User: What is the target, and where is its site?

Reply: It is a DUF7344 domain-containing protein, possibly just one domain of it. The site is mostly helical, formed by stretches near the two ends of the chain.

User: Here are the sequences.

Target: MDQTSANRMEAACSLLAESERRFLLYQLAGERSANLEDLIAQVAAWELDARADAIDKEVRQRVYVSLVHNHLPRLEDYDIIEYDLRSGDIVLAEGFEDIKPLLEQFRQTEAESELRERPPL

Starting minibinder: SREALYAIFLIALEMLREVFESKGASPEVRERFEELEEKVEQEDISEEEFESMLAEIIELYRSQ

What are the answers based on?

Reply: Every structure and binding outcome comes from a prediction of the interface, and none is measured. Each trial alters the binder and is compared with the running best, initially the starting design.

User: What do K23Q and E37A do?

Reply: They are expected to leave affinity about the same, so neither is kept. In helix 1, K23 hydrogen-bonds to target N7, whereas Q23 bonds to the backbone of target M1 and rests against Q3 and A6, apparently an even trade. Position 37, in helix 2, stays off the interface.

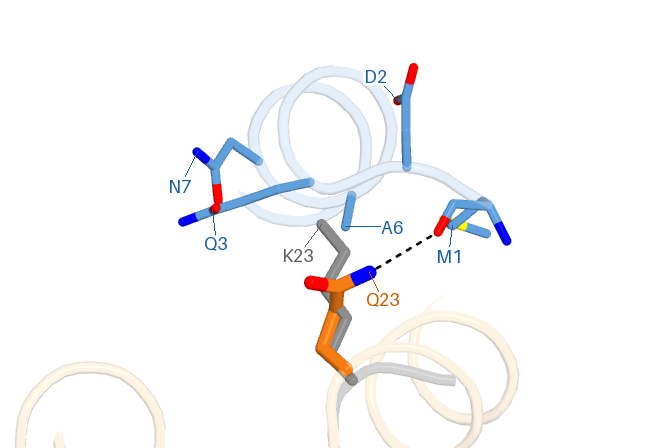
K23Q is shown near target M1, Q3, A6 and N7, with the old side chain gray, the new one orange and target residues blue. Dashes in these pictures mark polar contacts in a single prediction; the discussion ignores those that don't recur across predictions.

User: How about I8V with L54P?

Reply: The pair is expected to reduce affinity sharply and is dropped. Binder I8 in helix 1 lies against target R22, F106, T109 and E110, and binder L54 in helix 3 meets target C13. The variant cannot be placed reliably, so its contacts are unknown. Proline disrupts helices, making L54P the likelier culprit.

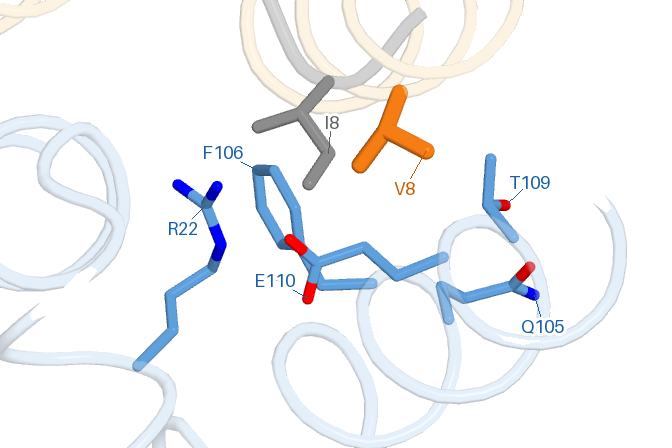
I8V is shown with target R22, F106, T109 and E110.

User: And I8L with I11Q?

Reply: These are expected to hurt badly, and both are discarded. Both isoleucines touch target F106 and T109, and no dependable arrangement emerges without them. Leucine changes the shape and glutamine adds polarity, either of which might spoil the fit against that aromatic ring.

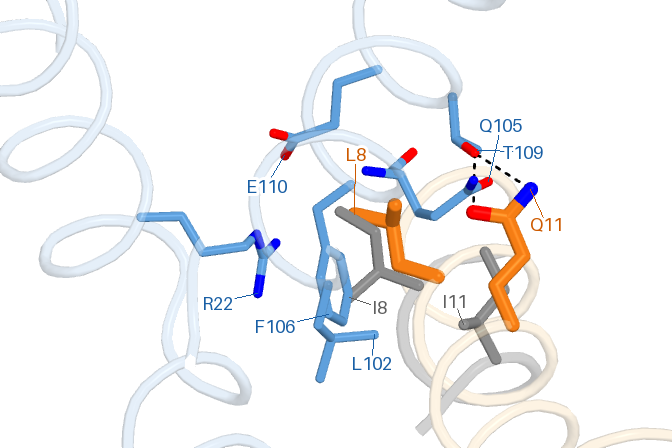
I8L and I11Q are shown with target Q105, F106, T109 and E110.

User: What happens with F50L and I58N?

Reply: A large loss of affinity is expected, so the starting design stays. In helix 3, F50 covers target A17, while I58 meets target E10 and S14. The new complex is too uncertain to read, but a smaller side chain and a polar one could both weaken this packing.

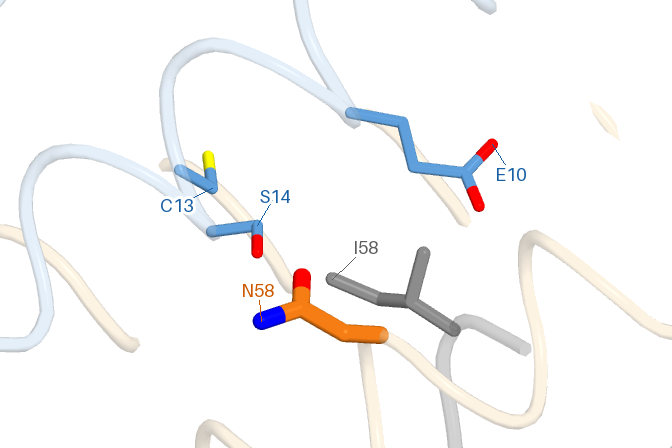
I58N is shown with target E10, C13 and S14.

User: What about A12I and F20Y?

Reply: Together they are expected to enhance affinity greatly, and they become the running best. Binder A12 touches only target C13, while I12 also reaches A17 and F106, plausibly filling nonpolar space. Farther along helix 1, F20 has no lasting contact, but the hydroxyl of Y20 allows a hydrogen bond to target E10. The credit cannot be divided between them.

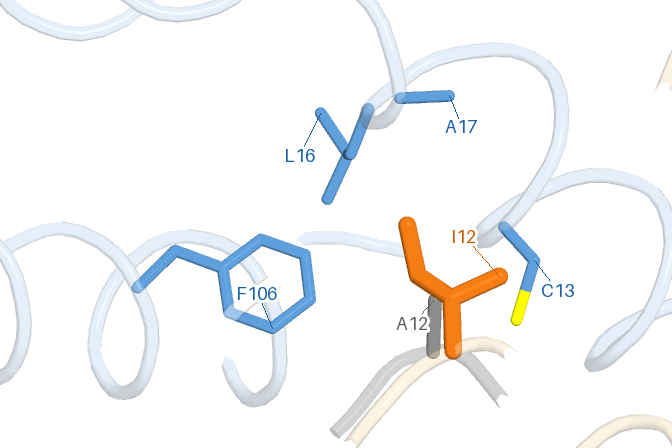
A12I is shown with target C13, L16, A17 and F106.

User: What comes of M15I and V19M?

Reply: This pair is expected to help and is carried forward. Binder I15 keeps methionine's contacts with target M9, C13 and L102. Binder M19 keeps valine's contacts with target M1, A6 and M9 and adds E10. Longer reach at 19 or a stiffer side chain at 15 may explain the gain.

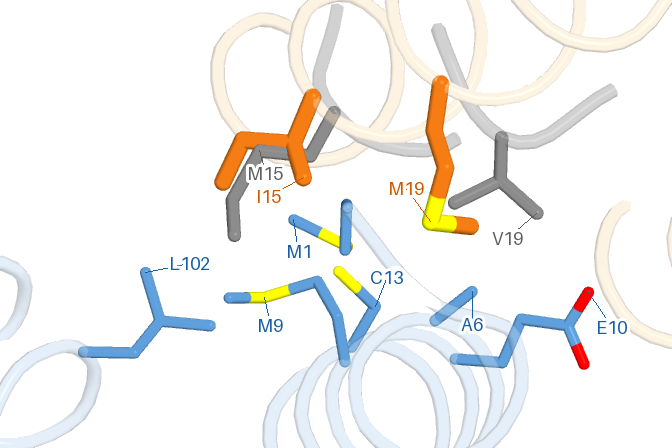
V19M and M15I are shown with target M1, A6, M9, E10, C13 and L102.

User: How do S1N and Y20R fare?

Reply: They are expected to reduce affinity substantially and are not kept. At the binder's tip, S1 hydrogen-bonds to target S113, whereas N1 only grazes target E114 and E117. R20 loses tyrosine's bond and packing with target E10 and forms no salt bridge in return. Those losses probably outweigh a new contact between binder I58 and target E10.

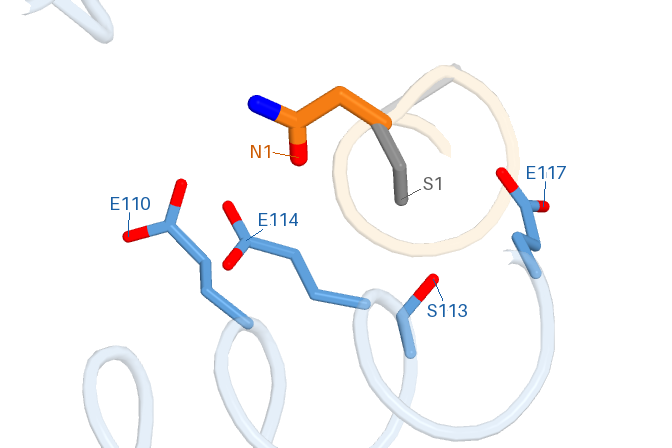
S1N is shown with target S113, E114 and E117.

User: What about L5Y and R62F?

Reply: Affinity is expected to fall steeply, so the running best stands. Binder L5 in helix 1 merely brushes target R22, while Y5 touches and hydrogen-bonds to target S19. In helix 3, F62 lies against target N7 and E10 but gives up arginine's salt bridge to E10. Losing that charge pairing may cost more than the new contacts provide.

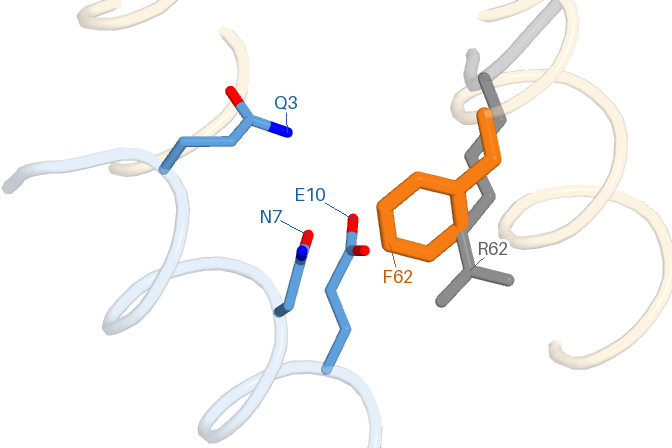
R62F is shown with target Q3, N7 and E10.

User: And A4L with E51Y?

Reply: The combination is expected to hurt severely and is set aside. Binder A4 sits against target E110, and binder E51 touches target E18 and forms a salt bridge with R21. Either bulkier replacement could crowd the interface, though there is no trustworthy placement to confirm it.

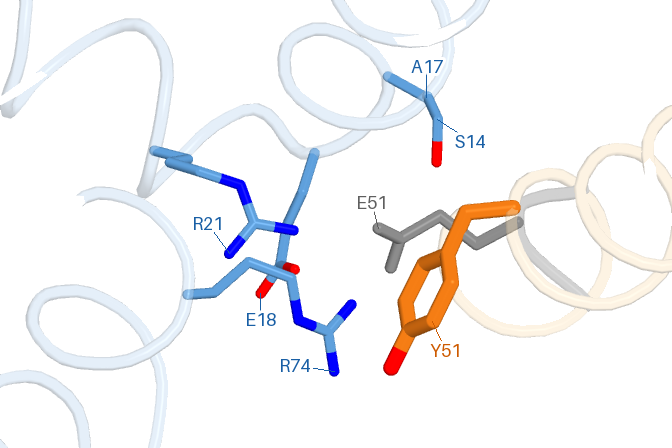
E51Y is shown with target A17, E18 and R21.

User: What do I12Y and R62E do?

Reply: They are expected to reduce affinity heavily, and neither stays. The variant's position on the target is unresolved. Tyrosine may be too large for the space I12 fills among target C13, A17 and F106, and E62 would put a like charge where R62 pairs with target E10.

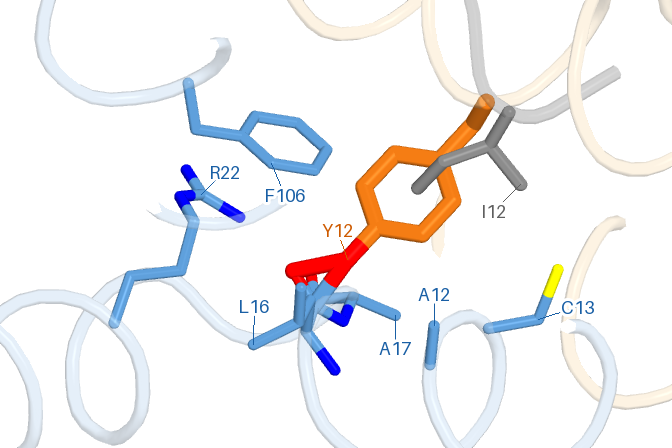
I12Y is shown with target C13, A17 and F106.

User: How about I8L with L16H?

Reply: These are expected to hurt greatly and are dropped. Binder I8 rests on the patch around target F106, and binder L16 lies against target E10 and C13, where a polar ring may fit poorly. The new contacts cannot be established. I8L again accompanies a large loss, but its partner could be responsible each time.

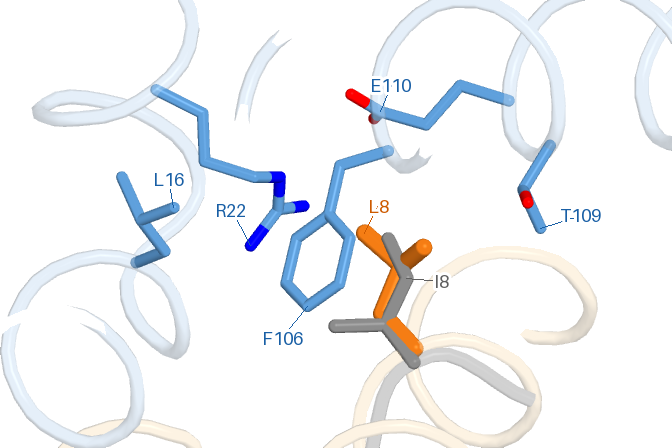
I8L is shown with target R22, F106, T109 and E110.

User: What happens with A7K and E51V?

Reply: The two are expected to enhance affinity, and both join the running best. In helix 1, A7 hardly reaches target T109, while K7 lies against it, albeit near the like charge of target R116. V51 gives up the salt bridge to target R21 but keeps contact with E18 and adds A17. Better packing, or less negative charge beside target E18, may account for the gain.

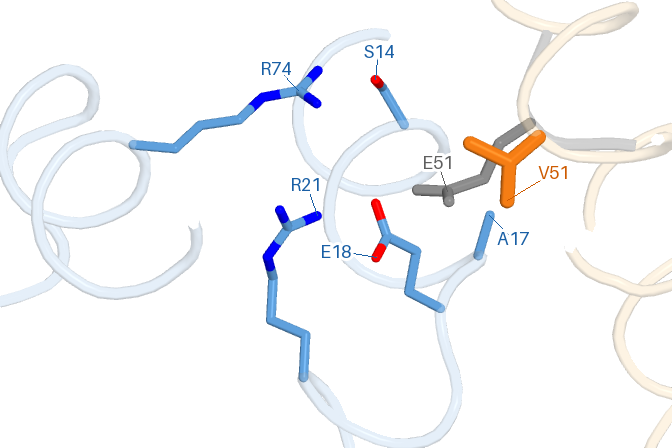
E51V is shown with target A17, E18 and R21.

User: And F9W with K23S?

Reply: Little change in affinity is expected, so they are not adopted. Binder F9 in helix 1 skims target A17, and W9 hydrogen-bonds to its backbone. S23 loses lysine's faint contacts with the start of the target chain. Binder V51 also loses touch with target A17, so gains and losses may cancel.

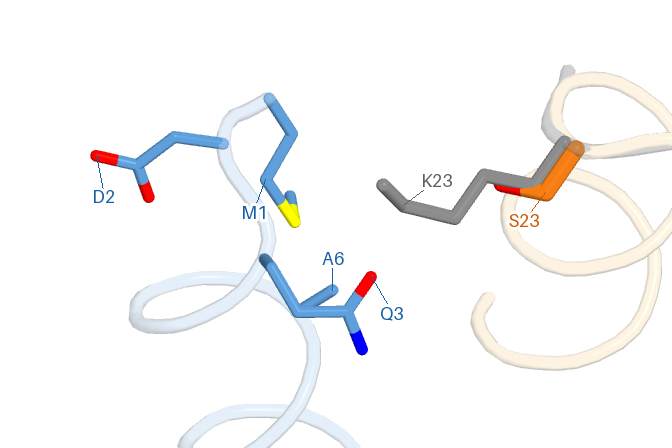
K23S is shown with target M1, D2, Q3 and A6.

User: What about L5Q and I8A?

Reply: They are expected to hurt considerably and are discarded. Q5 loses leucine's marginal contact with target R22. A8 still touches target F106 but no longer reaches R22 or E110, and the hydrogen bonds from binder S1 and Y20 disappear. Alanine probably leaves this patch underfilled.

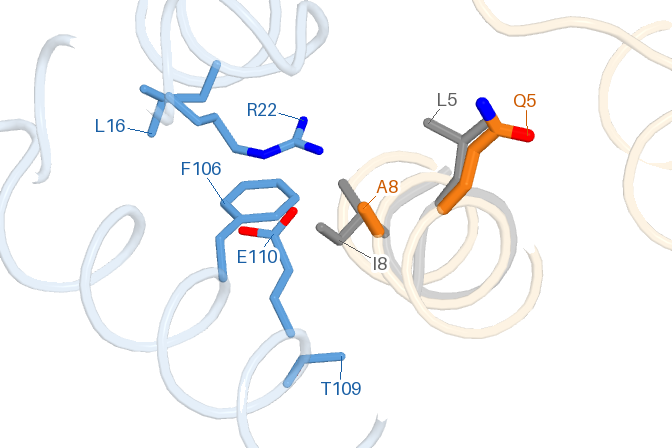
I8A and L5Q are shown with target R22, F106 and E110.

User: How do I8V and M19L compare?

Reply: Affinity is expected to stay about level, and the running best is unchanged. V8 holds target R22 and F106 but loses E110. L19 retains target A6 while losing M1 and E10. Valine, branched like isoleucine, seems tolerable at 8, which supports blaming proline for the earlier loss with I8V and L54P.

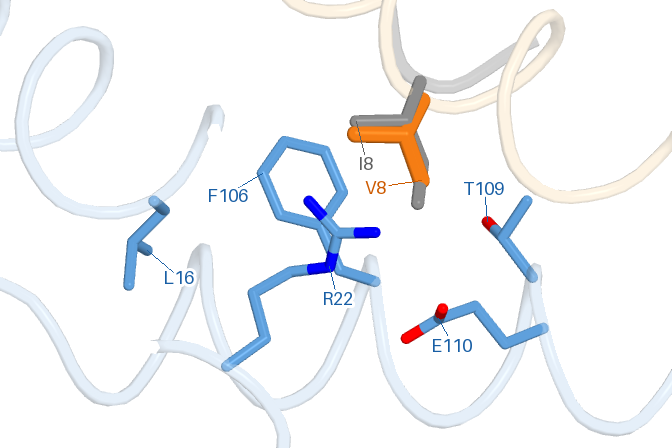
I8V is shown with target R22, F106 and E110.

User: What do E3Q and L16Y do?

Reply: A large drop in affinity is expected, so neither is kept. In helix 1, Q3 gives up the salt bridge to target R116 and only grazes S113. Binder Y16 keeps leucine's contacts with target E10 and C13 and adds a hydrogen bond to the E10 backbone. However, binder Y20 stops packing against target E10 and binder F50 leaves target A17. The lost charge pair or the ring's bulk could be responsible.

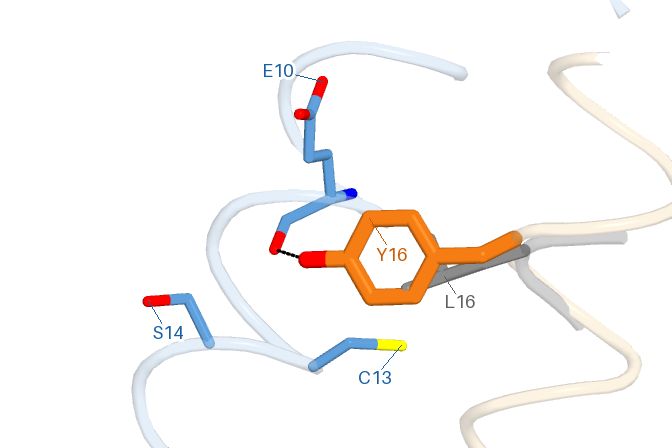
L16Y is shown with target E10, C13 and S14.

User: Which design is best overall?

Reply: The one carrying A7K, A12I, M15I, V19M, F20Y and E51V. It is expected to enhance affinity greatly over the start, and its interface is predicted with confidence.

Final sequence: SREALYKIFLIILEILREMYESKGASPEVRERFEELEEKVEQEDISEEEFVSMLAEIIELYRSQ

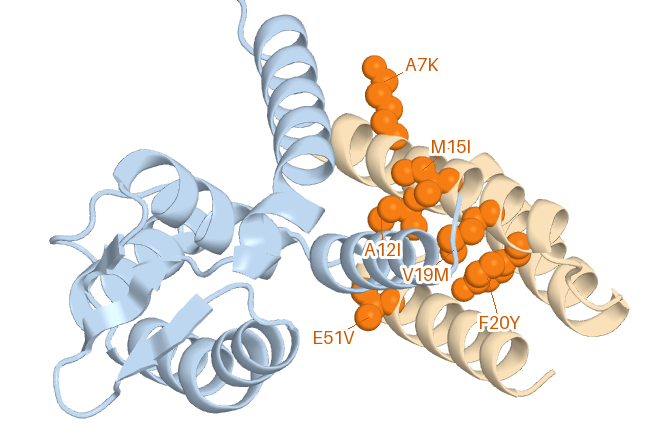
The final complex is shown with the target pale blue, the binder pale orange and side chains that differ from the start as orange spheres.

User: What does this target want from a binder?

Reply: The predictions favor a nonpolar face on helix 1, with I8, I11, I12, I15 and L16 covering target M9, C13, A17 and F106, and M19 reaching target A6. Helix 3 adds F50 and V51 against target A17, and E47 hydrogen-bonds to target S19. Around this core, they favor binder Y20 and R62 bonding with target E10, and binder E3 pairing with target R116.

Substitutions come in pairs, so single-position lessons remain inferences. The predictions lean against alanine or leucine at binder position 8, polar side chains at 11 or 58, new rings at 12, 16 or 51, proline in helix 3, and removing the positive charge at 62.